# Fitting a nanobody to a helical face: changes in three loops

The target is a DUF6794 domain-containing protein from Chlorobiaceae, and the binder is a nanobody, a single antibody domain that makes contact through three loops. Residues are numbered sequentially along each chain as shown.

Target sequence: MPKKSHWPKTIKNATERIIAQMSEEDKRTLRGTNKEELAKFNFGMGVYIRNKFGLFDGNEALMKACALSQHGEIYNIFYGDDPDSAAGVIIEAVWKELKSAA

Starting nanobody: DVQLVESGGGLVQPGGSLRLSCAASGDISLTLLSGWYRQAPGKQRELVATIREGDRTNYADSVKGRFTISRDNAKNTVYLQMNSLRPEDTAVYYCNALLLISLLKERDYWGQGTLVTVSS

The two are predicted to dock like this:
């Protein structure tokens, strides 16, 4: 696992790292996926995100960024951190970036 | 590259117990799912048990309550504890791991199998 100091701390940085690792075939596949079907990637790509970005291991900055993106600051007080949901936020962010860059 | 090696098979009497081990070599850090399958002579290979992220497990109905899958991440090893063995459990047992080989692609890896014989 990468050292804690190397985990991305923002959704933007997480997105950039993922895209830099993606093959052109994977980019094409994700770009062609409908928003409603993105949840299917939480099994494979989501496991990568949760483990490589330390979402179970104390990456509080990235976890908070994902929670704020979903719920805003007020709702963040009432909702706990959830690595599955955070991985979903990051997958959607990657998907949006790949669609806008096409 | 990834290799899986099973051990722990053998001959055991009905009601006995065995523990199978599946040791992995290579980079298994992105394992999505590990499991055990078995194949009796002349039959199709069937699922026995799986374990995935969060130690979530699933079992075939025929083994529930008798078999337990577990893992030791420090040893890169997946286990199958088989209790209350029956003659119909006789089969070659195969270890399987599903790994993420790119962000959107998976690949199955299989061991060579270990024979379990349950006989009087």
């Amino acid at each position: 696992m990468p050292k804690k100091s190397h985990w991305p701390k923002t959704i933007k940085n997480a997105t950039e790292r993922i895209i830099a690792q993606m093959s052109e075939e994977d980019k094409r596949t994700l770009r062609g996926t409908n928003k409603e079907e993105l949840a299917k990637f939480n099994f494979g790509m989501g496991v990568y995100i949760r483990n490589k970005f330390g979402l179970f291991d104390g990456n509080e900055a990235l976890m908070k960024a994902c929670a704020l993106s979903q719920h805003g600051e007020i709702y963040n007080i009432f909702y706990g951190d959830d690595p599955d949901s955070a991985a979903g936020v990051i997958i959607e962010a990657v998907w949006k970036e790949l669609k806008s860059a096409a | 590259d990834v290799q899986l090696v099973e051990s722990g098979g053998g001959l055991v009497q009905p009601g006995g117990s065995l523990r199978l081990s599946c040791a992995a070599s290579g980079d298994i850090s992105l394992t999505l799912l590990s499991g055990w399958y078995r194949q009796a002579p002349g039959k199709q290979r069937e699922l026995v048990a799986t374990i995935r992220e969060g130690d979530r497990t699933n079992y075939a109905d025929s083994v529930k309550g008798r078999f337990t899958i577990s893992r030791d991440n420090a040893k890169n090893t997946v286990y199958l504890q088989m209790n209350s063995l029956r003659p119909e459990d006789t089969a070659v047992y195969y270890c399987n791991a599903l790994l993420l080989i790119s962000l959107l692609k998976e690949r199955d890896y299989w061991g060579q199998g270990t024979l379990v014989t349950v006989s009087s």

Every structure and every outcome described here was computed, and nothing was measured in the lab.

The site lies mostly on target helices. Its center is greasy, with Phe41, Phe43, Met45, Val47 and Tyr48. On one side sit two acids, Glu25 and Asp26; on another, the basic residues Arg50 and Lys52, with Phe56 in a loop nearby. In the starting model, the binder's first loop placed Leu30 and Leu32 on the greasy patch, and Glu53 in the second loop paired with the target's Arg50. The third loop covered the most ground: Leu98, Leu100, Leu103 and Leu104 made largely hydrophobic contacts, while Ser102 and Lys105 faced the acids.

## The first loop, near Tyr48 and Lys52

The first variant carried S29L, in the binder's first loop. The mutation was predicted to be helpful, and it became part of the template. Ser29 had only grazed the target's Lys52, whereas Leu29 lay against Tyr48. A likely reason is that a greasy side chain suits the tyrosine ring better than a small polar one.

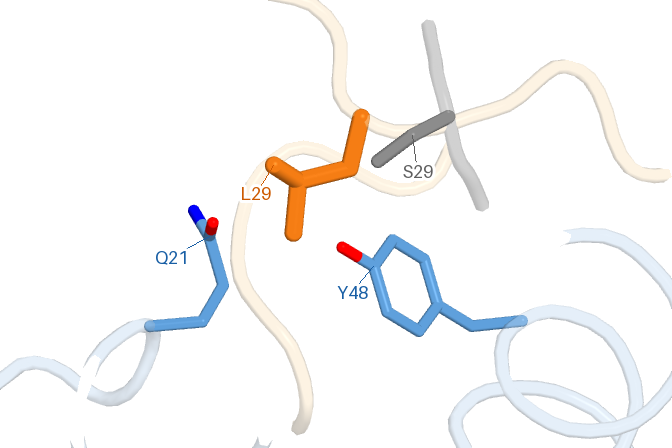
S29L in the binder's first loop, with the old side chain in gray, the new one in orange and the target's Gln21 and Tyr48 in blue. The close-ups each come from a single predicted structure, whose polar contacts are dashed; the text goes by what most predictions agree on, which may be fewer bonds.

The next variant paired L30V, beside that new leucine, with S102G in the third loop. Together they were predicted to be neutral, so the template stayed as it was. Val30 kept Val47 and Tyr48 but lost Asn51, and Gly102 could no longer make the serine's hydrogen bond to Asp26. On contacts alone a weaker result might have been expected; the model does not show what made up the difference.

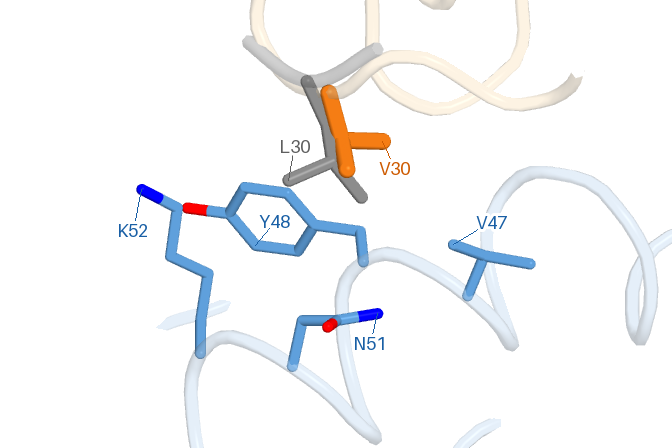
L30V in the binder's first loop, with the target's Val47, Tyr48, Asn51 and Lys52.

Position 30 changed again in a variant that joined L30Y to G54L, in the second loop. This pair outperformed the template in silico, and both mutations were kept. Tyr30 touched Val47, Asn51 and Lys52, while Leu54 reached Phe56, where Gly54 had no steady contact. Tyrosine is both aromatic and polar, which may suit that mixed patch, but the two mutations were not tested apart.

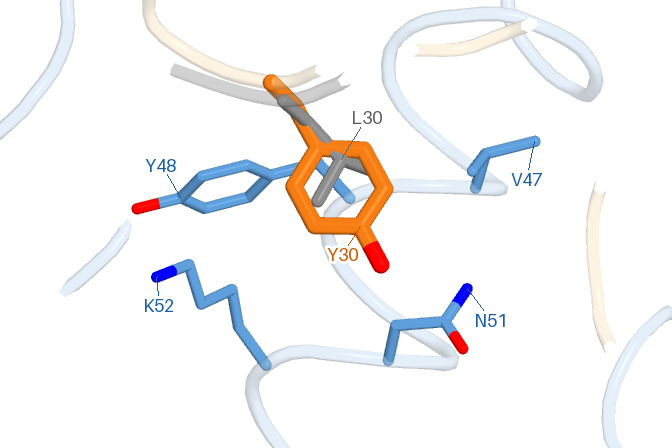
L30Y in the binder's first loop, with the target's Val47, Tyr48, Asn51 and Lys52.

## Arg50 and the acidic edge

E53I, in the second loop, came together with K105V, near the end of the third. This variant was much less likely to bind, by the model, and was dropped. Glu53 had formed a salt bridge with the target's Arg50 and a hydrogen bond to Asn51; Ile53 kept only packing against Val47 and Asn51. Val105 also gave up a salt bridge with Glu25. Both mutations removed a charge that faced its opposite, which probably hurt, though the shares cannot be separated.

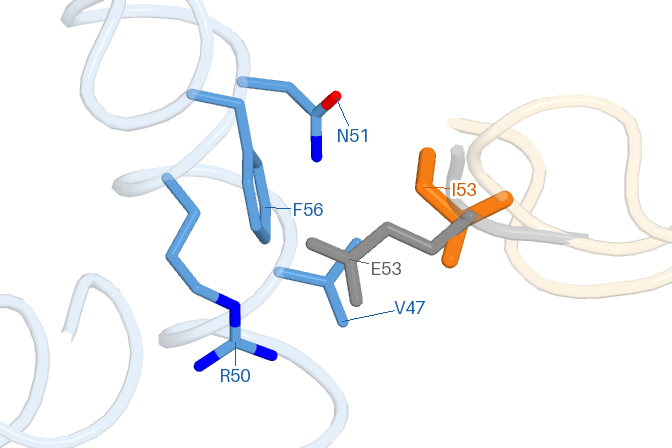
E53I in the binder's second loop, with the target's Val47, Arg50, Asn51 and Phe56.

Another variant combined E53D with L103I, in the middle of the third loop. Its predicted binding was weaker than the template's, and neither mutation was carried forward. Asp53 kept the negative charge but only brushed Val47 and Asn51, and its salt bridge with Arg50 was gone. Ile103 held the leucine's contacts and added Ile18 and Met45. The shorter acid is therefore the likelier culprit, although the pairing leaves that unproven.

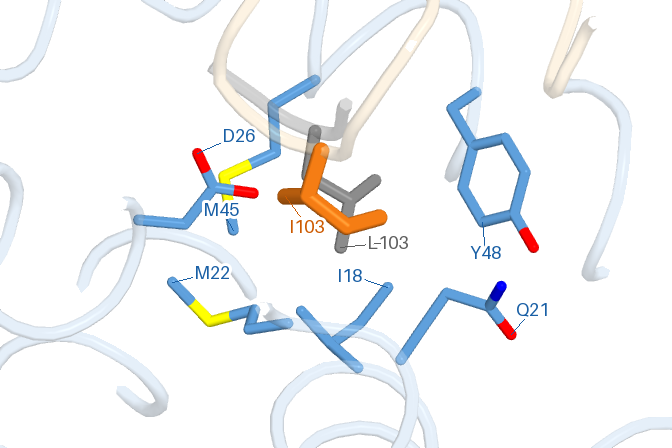
L103I in the binder's third loop, with the target's Ile18, Gln21, Met22, Asp26, Met45 and Tyr48.

K105R was then tried alone, swapping one basic residue for another. It made almost no difference in silico, and the template kept its lysine. In the model, Arg105 lost the salt bridge with Glu25 and just skimmed Asp26. That suggests the lysine's salt bridge contributed little to the prediction, perhaps because a positive charge near the two acids was preserved either way.

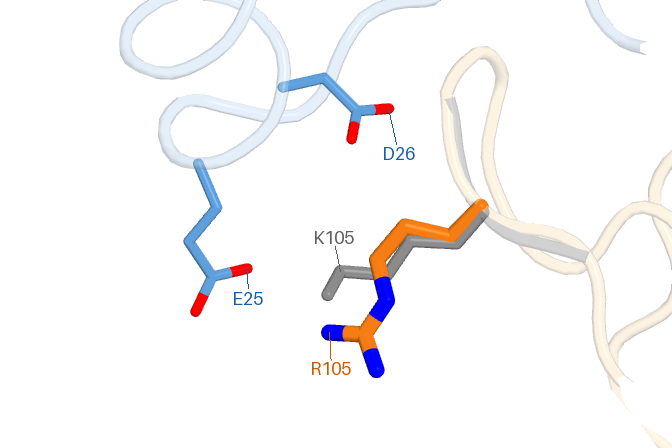
K105R near the end of the binder's third loop, with the target's Glu25 and Asp26.

## Phe56 and the middle of the third loop

L54F put an aromatic ring in the second loop, opposite the target's Phe56. The mutation was predicted to be harmful and was not kept. Phe54 still packed against Phe56, but the neighboring Glu53 lost its own contact with that residue. The bulkier ring may have crowded its neighbor, though the contacts offer only this modest clue.

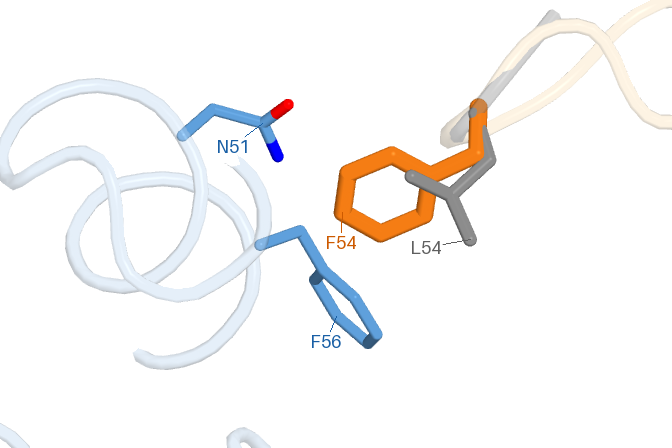
L54F in the binder's second loop, with the target's Asn51 and Phe56.

The following variant brought together L33I, in the first loop, and L103M, in the third. The pair was more likely to bind, by the model, and both joined the template. Ile33 touched Phe43, where Leu33 had no steady contact. Met103 kept the leucine's neighbors, Gln21, Met22 and Tyr48, along with the backbone hydrogen bond to Asp26, and added Ile18 and Met45. Extra hydrophobic contact is a plausible reason, but the gain belongs to the pair.

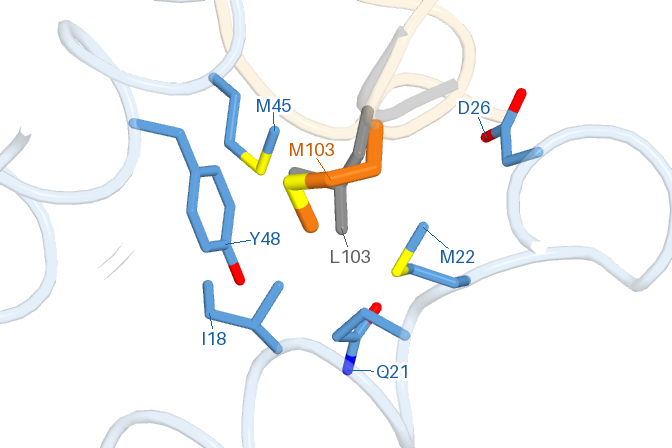
L103M in the binder's third loop, with the target's Ile18, Gln21, Met22, Asp26, Met45 and Tyr48.

With Ile33 and Met103 in place, L54F was tried a second time. It again underperformed in silico, and Leu54 stayed. The contacts changed just as before: Phe54 rested on Phe56, and Glu53 let go of it. The same crowding could be at work, and the updated surroundings did not relieve it.

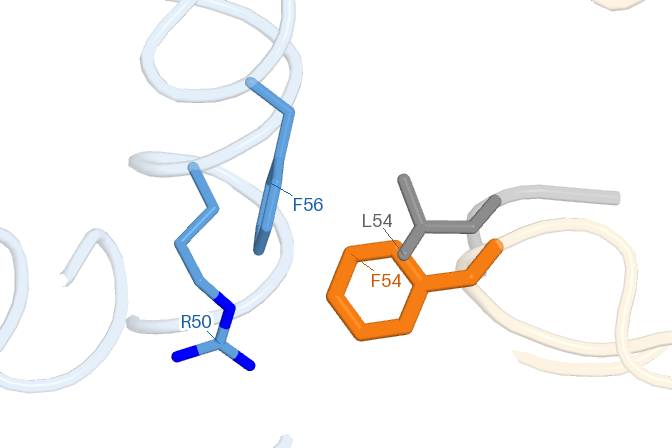
L54F on the updated template, with the target's Arg50 and Phe56.

E53Y was next, coupled with L100K in the third loop. Predicted binding was far weaker, and the template was unchanged. The model could not settle on a reliable placement for this variant, so there are no new contacts to interpret. What was at stake is clear: Glu53's salt bridge with Arg50, and Leu100's packing on Gly44 and Tyr48. Tyrosine cannot supply the lost negative charge, which may be part of the problem.

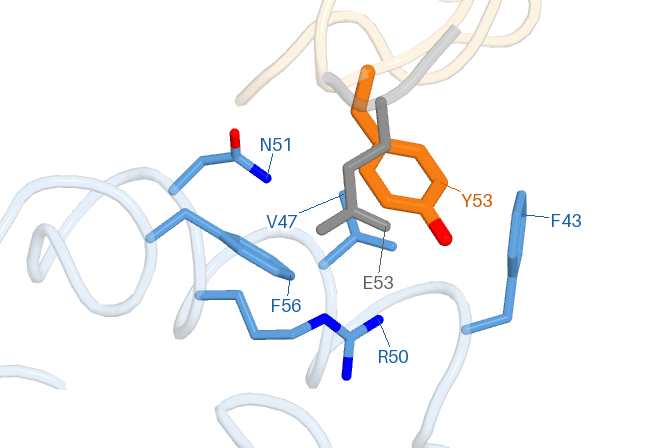
E53Y in the binder's second loop, with the target's Phe43, Val47, Arg50, Asn51 and Phe56.

## Back to Tyr48

L29G stripped the side chain from position 29 in the first loop. Made alone, it was predicted to be severely harmful and was rejected. Leu29 had packed on the target's Tyr48, while Gly29 had no steady contact at all. With no side chain, glycine could not replace that greasy surface, the simplest reading of the drop.

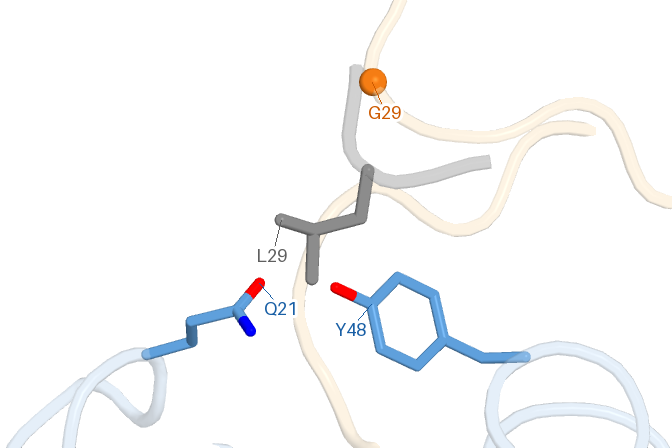
L29G in the binder's first loop, with the target's Gln21 and Tyr48.

L29E then appeared alongside E53D. The double variant was far less likely to bind, by the model, and the template held. Glu29 merely grazed Gln21, Tyr48 and Lys52, and Asp53 kept Val47 but lost the salt bridge with Arg50. A charged side chain is probably a poor substitute for leucine against Tyr48, yet either mutation could have done much of the damage.

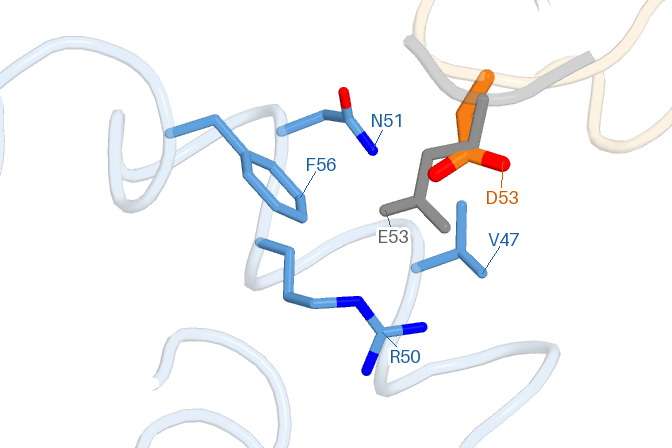
E53D in the binder's second loop, with the target's Val47, Arg50, Asn51 and Phe56.

## Phe43, Gly44 and their neighbors

L32S and L100D changed two leucines at once, one in the first loop and one in the third. The variant fell far behind the template in silico and was set aside. Leu32 had packed on Phe43, Gly44 and Val47; Ser32 scarcely met Phe43 and Val47, and Asp100 barely reached Gly44. Polar side chains likely fit this greasy area badly, but the two effects are merged.

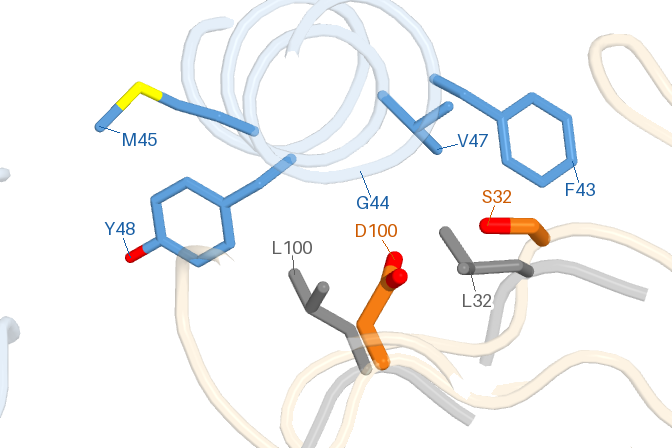
L32S and L100D in the binder's first and third loops, with the target's Phe43, Gly44, Met45, Val47 and Tyr48.

Y30K and L100A were also tested together. This pair was predicted to be strongly harmful, and Tyr30 and Leu100 remained. No dependable pose emerged, so the contacts cannot explain the result. One possible factor is charge: Lys30 would bring a positive group to a spot where Tyr30 had touched the target's own Lys52.

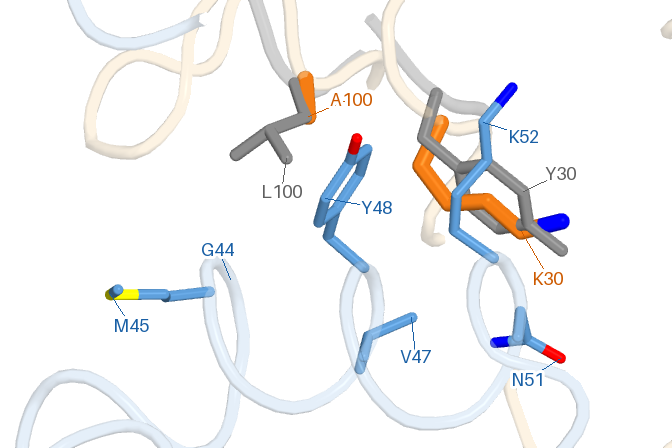
Y30K and L100A in the binder's first and third loops, with the target's Gly44, Met45, Val47, Tyr48, Asn51 and Lys52.

L32Y tested position 32 by itself. Predicted binding was much weaker, and Leu32 was retained. Tyr32 still packed on Phe43 and Val47 but lost Gly44, and nearby Ile33 and Glu106 lost contacts too. The larger, more polar side chain may have disturbed a close fit.

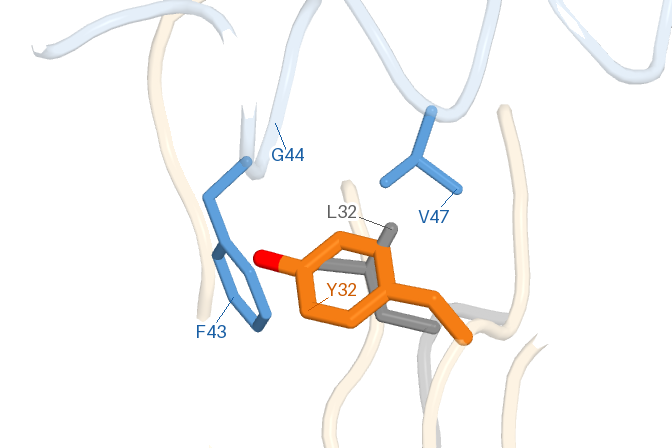
L32Y in the binder's first loop, with the target's Phe43, Gly44 and Val47.

The last variant matched L54I with L100Q. It was predicted to be harmful, and neither mutation was adopted. Ile54 kept its contact with Phe56. Gln100 swapped packing on Gly44 and Tyr48 for a side-chain hydrogen bond to Gly44's backbone, a trade that may not have repaid the lost greasy contact.

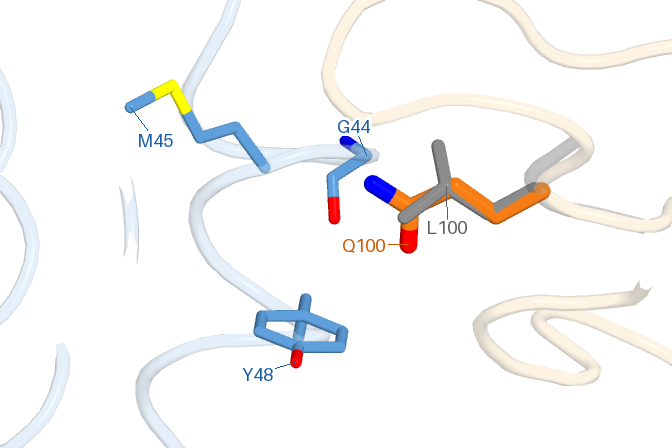
L100Q in the binder's third loop, with the target's Gly44, Met45 and Tyr48.

## The finished binder

The best design carried S29L, L30Y, L33I, G54L and L103M, and was predicted to bind far better than the starting nanobody.

Final nanobody: DVQLVESGGGLVQPGGSLRLSCAASGDILYTLISGWYRQAPGKQRELVATIRELDRTNYADSVKGRFTISRDNAKNTVYLQMNSLRPEDTAVYYCNALLLISMLKERDYWGQGTLVTVSS

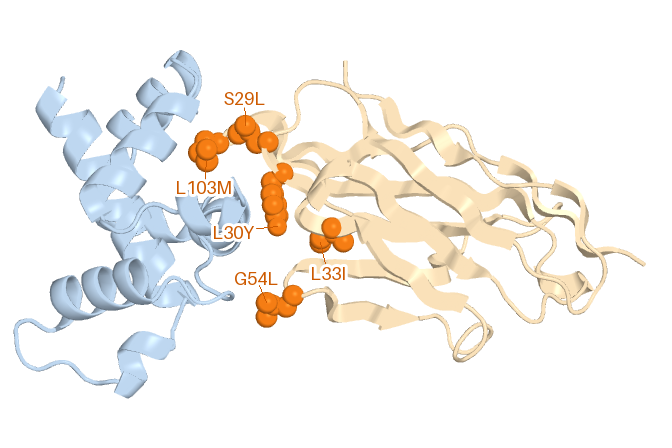
The whole complex, with the target in pale blue, the binder in pale orange and the side chains that differ from the start as orange spheres.

## What this target wants from a binder

The predictions favor a greasy first loop. Position 29 wants leucine against Tyr48, and glycine there was clearly poor. Position 32 also wants leucine, since even tyrosine was costly. Tyrosine at 30 and isoleucine at 33 arrived in helpful pairs, so their separate value is less certain.

In the second loop, the predictions favor glutamate at 53, facing Arg50. Every replacement did worse, including aspartate, though always with a partner mutation. Leucine looks best at 54: phenylalanine failed twice alone, and isoleucine fell short in a pair.

In the third loop, a long hydrophobic side chain suits position 103, with methionine favored. Leucine at 100 is the safer choice, because lysine, aspartate, alanine and glutamine all appeared in losing pairs. Position 105 tolerated either basic residue, while serine at 102 seems optional, on the evidence of one neutral pair. Above all, the predictions advise against placing polar or charged groups over the greasy center, or giving up the negative charge opposite Arg50.